Scientist: The target is a bacterial BLUF domain-containing protein, and the binder is a 90-residue minibinder.

Target: MHHIIYLSLAVKPFTSEQLEKLLAVARRRNTELAITGILFYGNERFLQVLEGEEEAVRAVYASIKRDPRHQNIITYANKPITQRAFTLP

Starting binder: EEVFDFEEIFDQLIDLLKKIIAILKSEKENKEKKERRKKKIMKALDKIAKKVKKAKKKNKSEKKEADAIMELIDFFKALLNKALKLLQVN

Folding the sequences together gives this model.
Amino acid sequence: MHHIIYLSLAVKPFTSEQLEKLLAVARRRNTELAITGILFYGNERFLQVLEGEEEAVRAVYASIKRDPRHQNIITYANKPITQRAFTLP
Amino acid sequence: EEVFDFEEIFDQLIDLLKKIIAILKSEKENKEKKERRKKKIMKALDKIAKKVKKAKKKNKSEKKEADAIMELIDFFKALLNKALKLLQVN
């Protein structure tokens, strides 16, 4: 089990519609890869927690880092964990 | 001279994030009780911020880590003070 926690700055403010589309893509991807976590958006910033198998989480994070819609990425954690902390019932 | 432990600070911040999420998900909680919980977390964030600023002042080599942690603290304060969107991803 592995987690990544990062903060980033949106290049342009996201509208509610854009956020809904982003979330739909993320939920489908995460379900297919057995990734859980949480995403916050506010003040033009994203904070995200990703939890899952190391290869899956790292591959998703690599794709996130390449996304041109955000910048100034700060990685706070990228390490093994014993159990998931951010799951929905 | 003791080395400042940013990993321990980060662990404290993650515990606070879990508490912030619980407050944001608490739809039926009394407004006054919710505000008391937010103020308690705000005080804890301020205490951590003072420690981080003190460590930054003492050791310039820790500036980058200290600044990154301050960005996270400021974001957590924004979560408590503003109706920021929680976008749950499963």

How does it sit?

Colleague: Every structure and outcome here is computed, with no experimental confirmation. The binder's first and third helices cover target strands around F40, L47 and Y76. Its tail pairs backbones with target L39 and Y41 and reaches the helix bearing L23.

Scientist: Take K25->A + E71->V + L87->H. Binder K25 grazes target L88, E71 salt-bridges target R45, and L87 pairs with target L39. Is predicted binding increased, decreased or unchanged?

Colleague: Increased, so this mutant becomes the reference. A25 has no steady contact, V71 trades the salt bridge for packing on target L7, and H87 keeps the pairing while reaching target L19 and L23. The added packing may help, but no change is isolated.

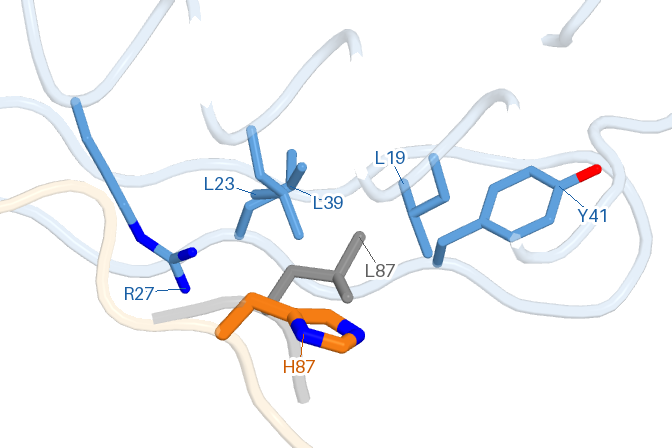
L87->H near target L19, L23 and L39, with the old side chain gray, the new orange and target residues blue. Dashes in these pictures mark polar contacts in a single prediction; some don't hold up in repeat predictions, and the text doesn't count them.

Scientist: Binder F76 rests on target L47. True or false: F76->Y is predicted to outperform the reference.

Colleague: False, it falls far behind. The tyrosine still meets L47, but binder N90 loses its hydrogen bonds to target T31 and I35. The added hydroxyl may be awkward in greasy surroundings.

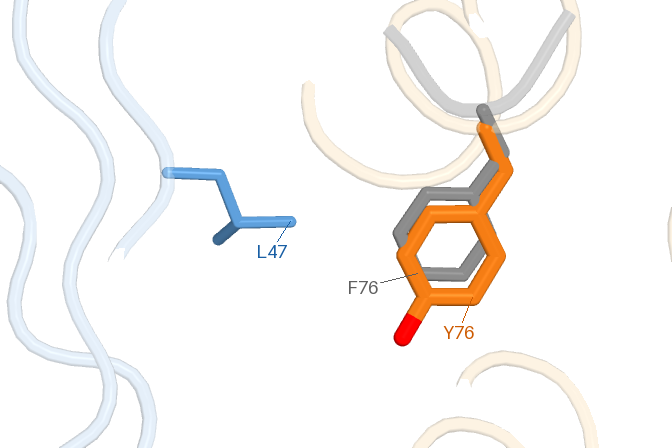
F76->Y beside target L47.

Scientist: Binder I21 lies against target I38, F40 and F86. What happens with I21->R?

Colleague: Predicted binding gets weaker. Arginine hydrogen-bonds to the backbone of target T87 but leaves F40, probably a poor trade on a hydrophobic patch.

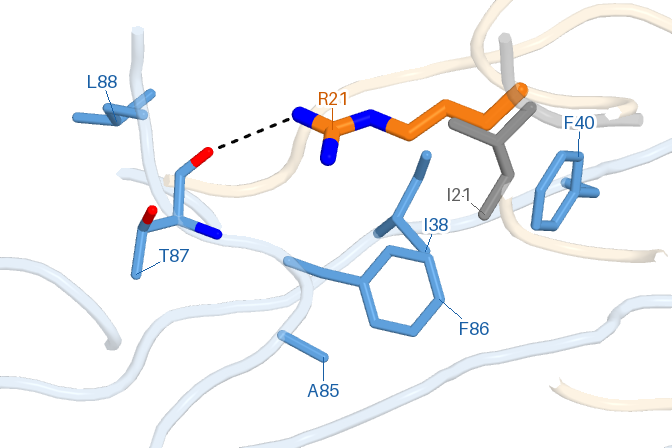
I21->R near target I38, F40, F86 and T87.

Scientist: Would L17->V + F75->T + A78->D be better or worse? Binder L17 touches target F40, L47 and F86, F75 covers target L7, F40, R45 and L47, and A78 brushes target N43.

Colleague: Much worse, by prediction. V17 only skims target V49, T75 keeps just L7 and L47, and D78 still hardly meets N43. Shrinking both large side chains probably hollows out the interface.

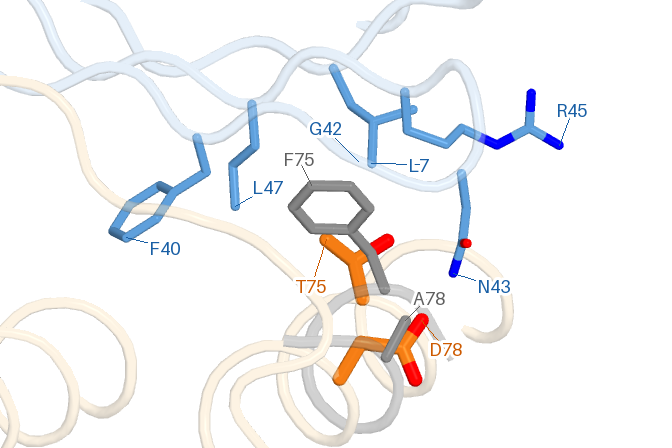
F75->T + A78->D near target L7, F40, N43 and L47.

Scientist: Next is V89->N + N90->H. Binder V89 makes backbone hydrogen bonds with target N30 and G37, and N90 bonds to target T31 and I35. Which way does binding move?

Colleague: The model has it sharply decreased. N89 makes only glancing contact and H90 nothing lasting, so the tail's tip appears to lose its anchor.

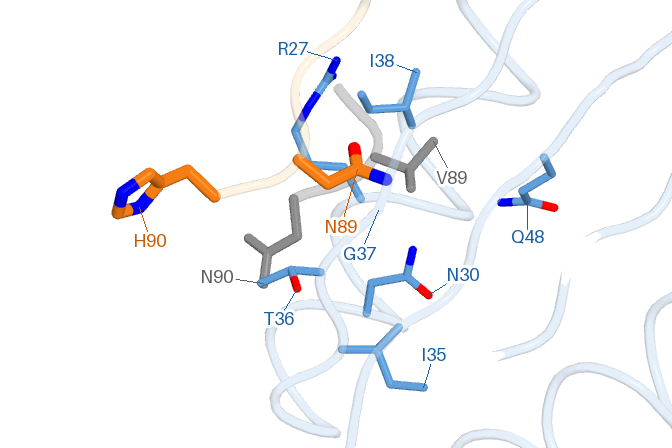
V89->N + N90->H near target N30, I35 and G37.

Scientist: Binder L17 sits on target F40, L47 and F86, and L72 on target L47 and Y76. Would L17->Q + L72->G beat the reference?

Colleague: No, it is predicted to do far worse, and no trustworthy placement emerges to read contacts from. Plausibly, glutamine is too polar there, while glycine removes packing and loosens the helix.

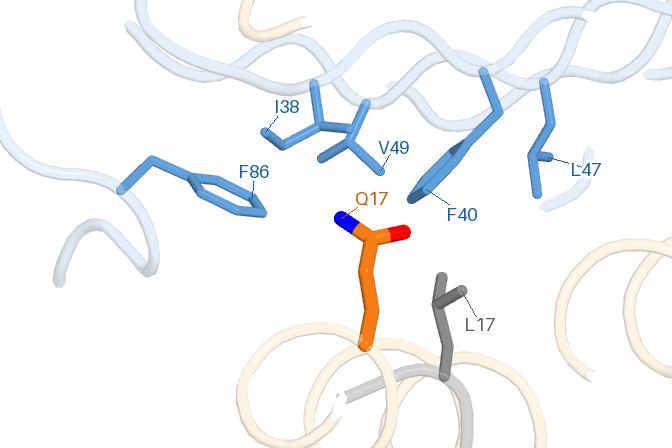
L17->Q with target F40, L47 and F86.

Scientist: What happens with A68->E + V71->Q? Both binder residues touch target I74, with A68's backbone also bonding to target Y76 and V71 meeting target L7.

Colleague: Predicted binding improves, making this the reference. E68 keeps alanine's contacts, while Q71 only grazes its neighbors. The contacts don't explain the gain, though this edge evidently accepts polar residues.

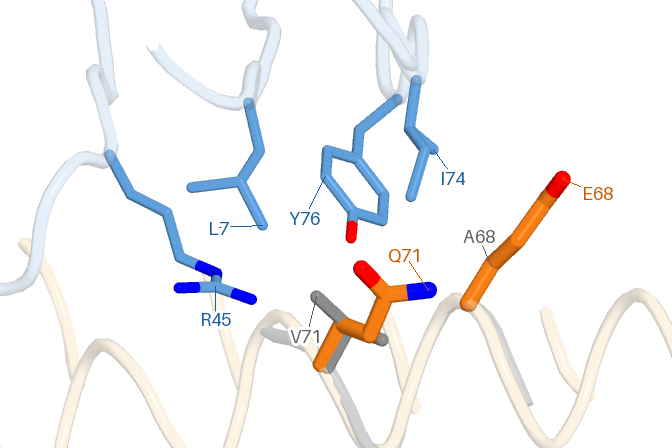
A68->E + V71->Q near target L7, I74 and Y76.

Scientist: Is I21->R + F76->M better or worse? Binder I21 covers target I38, F40 and F86, and F76 meets target L47.

Colleague: Worse, the model says. R21 bonds to target T87's backbone without the old packing, and M76 finds no stable partner. Arginine already lost alone, so methionine's share is unclear.

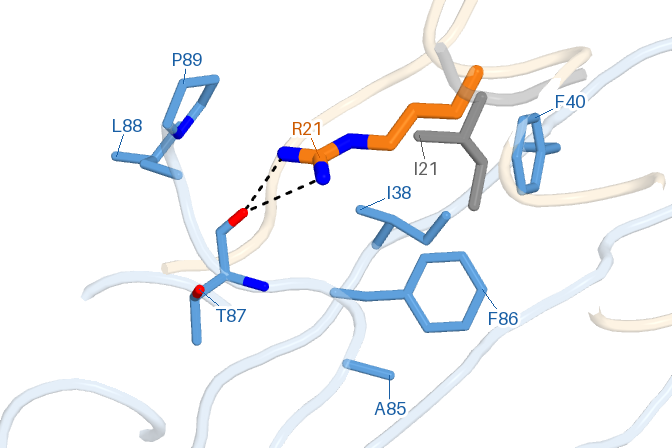
I21->R near target I38, F40, F86 and T87.

Scientist: L17->W replaces the binder leucine on target F40, L47 and F86. Does binding rise, fall or hold?

Colleague: It is predicted to fall. Tryptophan keeps those partners and adds target I5 and V49, yet binder N90 loses its bond to target T31. Perhaps the bulk disturbs the seating; touching more need not mean fitting better.

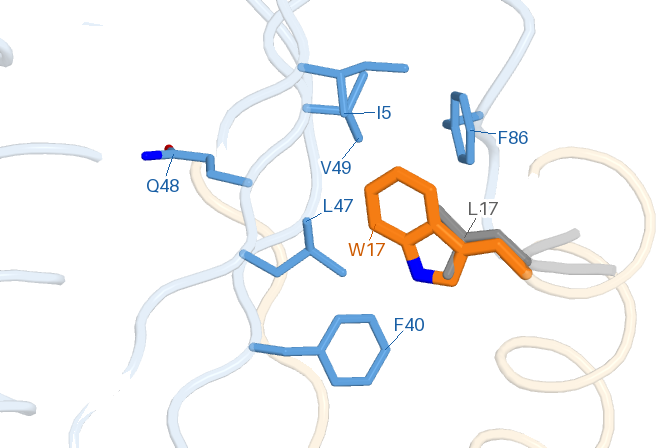
L17->W among target I5, F40, L47, V49 and F86.

Scientist: Binder F75 spans target L7, F40, R45 and L47, and H87 touches target L19, L23 and L39. True or false: F75->W + H87->Y comes out ahead.

Colleague: False, its predicted binding is far weaker. W75 reaches target G42 but leaves F40 and L47, and Y87 keeps the backbone pairing but loses L19. Either larger ring may be too big.

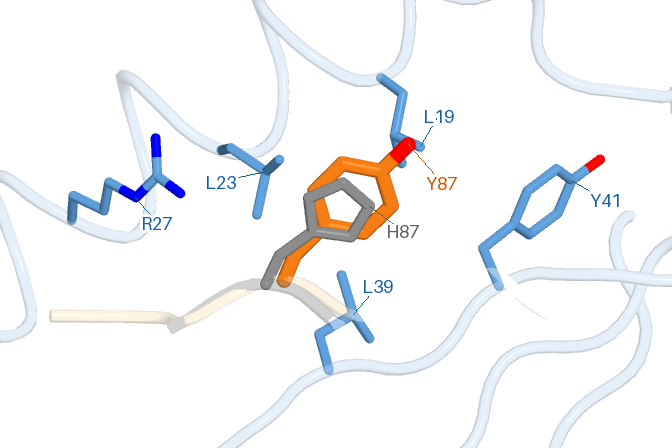
H87->Y near target L19, L23 and L39.

Scientist: Binder V89 packs against target G37 and bonds through its backbone to G37 and N30. What does V89->A do?

Colleague: It weakens predicted binding. The backbone bonds survive, but the packing goes, as does binder N90's bond to target T31. Valine's side chain seems to steady the tail.

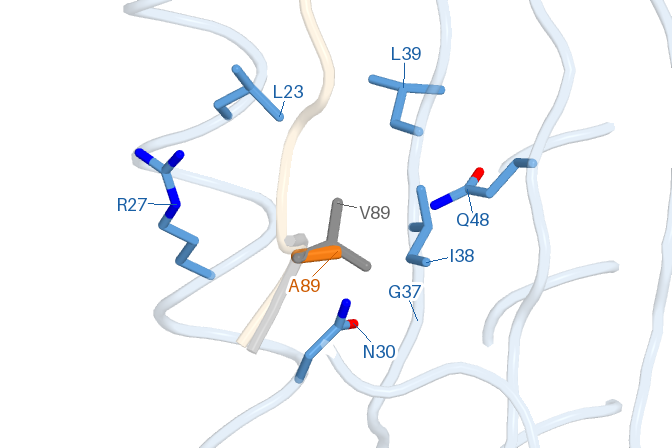
V89->A near target N30, G37 and L39.

Scientist: Would A25->G + L79->A help or hurt? Binder A25 skims target L88, and L79 leans on target F40.

Colleague: It is predicted to hurt. G25 has no lasting contact, and although A79 still touches F40, binder L17 slips off target F40 and L47. Lost bulk or a floppier helix could be responsible.

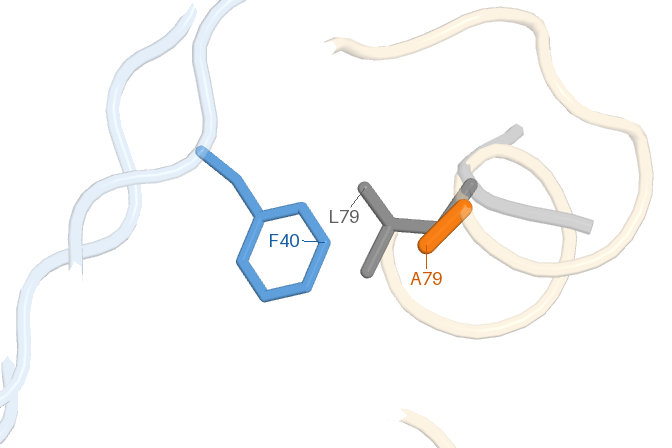
L79->A beside target F40.

Scientist: Consider L72->Q + F75->H + K85->M. Binder L72 touches target L47 and Y76, F75 covers target L7, F40, R45 and L47, and K85 lightly meets the target's F40 strand. Is binding up, down or level?

Colleague: Down in the prediction, and the binder shifts. Q72 hydrogen-bonds to target Y76, H75 bonds to target R45, and M85 packs against target I38 and F40. Positions 72 and 75 both abandon L47, which the polar bonds apparently cannot repay.

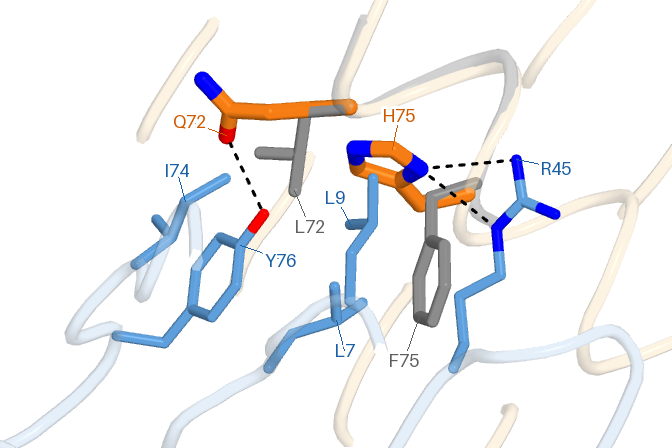
L72->Q + F75->H near target L7, R45 and Y76, with the old binder overlaid on the new pose.

Scientist: Binder Q71 brushes target L7, I74 and Y76, L79 touches target F40, and V89 holds target N30 and G37. Would Q71->M + L79->E + V89->A outperform the reference?

Colleague: No, it is predicted to trail badly. M71 packs against I74, but E79 leaves F40 and A89 loses steady contact. A charge beside the hydrophobic patch may compound the cost of alanine, which lost alone.

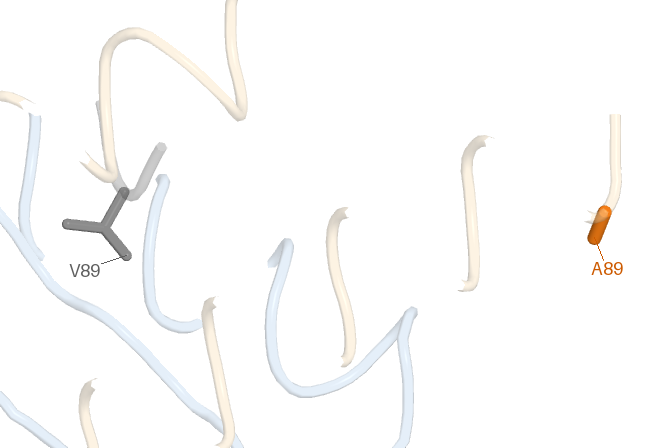
V89->A, with the old binder overlaid on the new pose and no target residue close enough to draw.

Scientist: What happens with H87->D + V89->N? Binder H87 pairs with target L39 and touches L19 and L23, while V89 holds target N30 and G37.

Colleague: Predicted binding drops steeply and the pose moves. Neither new residue keeps a stable contact. Aspartate and asparagine favor strand pairing poorly and offer little to target leucines, which may release the tail.

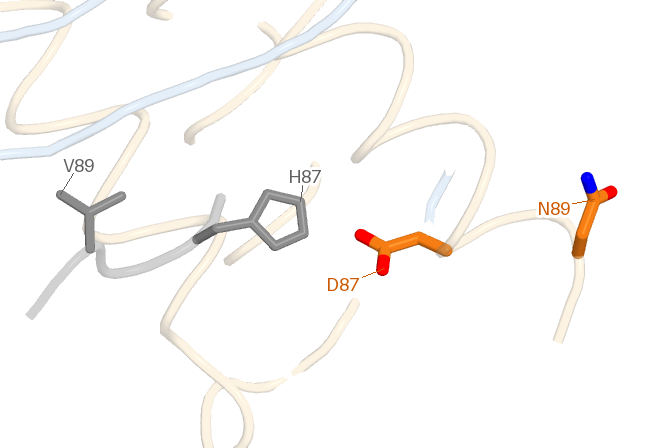
H87->D + V89->N, with the old binder overlaid on the new pose and no target residue close enough to draw.

Scientist: Binder F10 rests against target Y76 and A77. Is F10->I better or worse?

Colleague: Better in the model, so it becomes the reference. I10 keeps only Y76, but binder D11 gains a salt bridge to target K79 and I14 reaches target I5. The smaller side chain may let the helix settle differently, although binder L17 leaves target F40 and L72 leaves target L47.

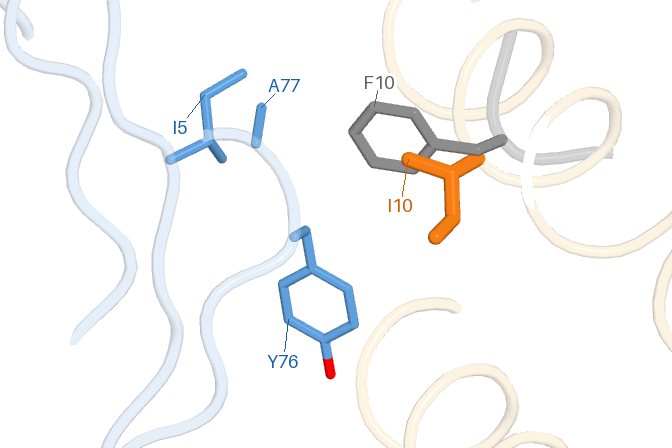
F10->I near target I5, Y76 and A77.

Scientist: Binder L17 now touches target L47 and F86. Does L17->I increase binding, decrease it or leave it alone?

Colleague: The prediction is a decrease. Isoleucine swaps L47 for target F40, and binder N90 loses packing on target N30 and T31. The two side chains are the same size, so shape probably matters.

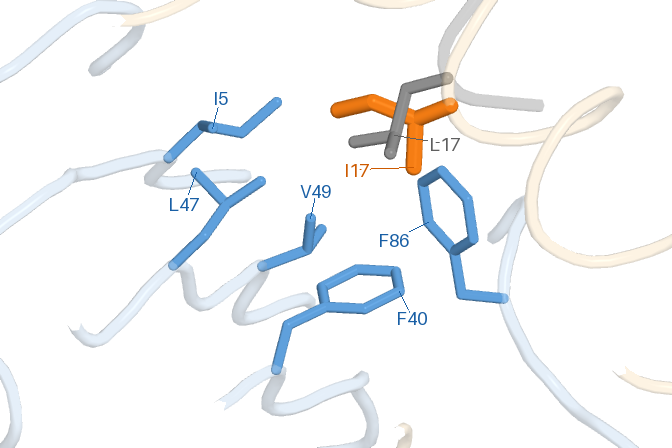
L17->I near target F40, L47 and F86.

Scientist: Which design is best overall?

Colleague: The one carrying F10->I + K25->A + A68->E + E71->Q + L87->H. It has a confidently modelled interface and is predicted to bind far better than the start.

Final binder: EEVFDFEEIIDQLIDLLKKIIAILASEKENKEKKERRKKKIMKALDKIAKKVKKAKKKNKSEKKEADEIMQLIDFFKALLNKALKLHQVN

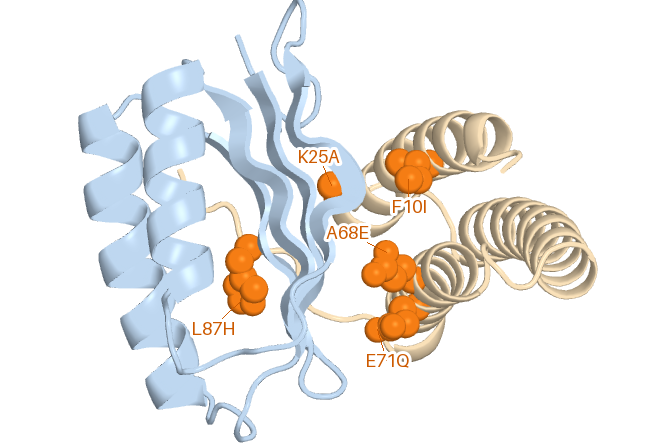
The final complex, target pale blue and binder pale orange, with side chains that differ from the start as orange spheres.

Scientist: So what does this target want from a binder?

Colleague: The predictions favor well-fitted hydrophobic side chains over target I38, F40, L47 and F86: leucine at binder 17, isoleucine at 21 and phenylalanine at 76. F75, L79 and L72, which meets target Y76, also look worth keeping, though they changed only in combinations. Isoleucine beats phenylalanine at binder 10, and 68 and 71 can be polar.

They also favor an anchored tail, with binder H87 pairing with target L39, V89 packing on target G37 and N90 bonding to target T31. They disfavor trading the central packing for charges or hydrogen bonds, enlarging the side chains at binder 17 or 76, and putting small or polar residues at 89.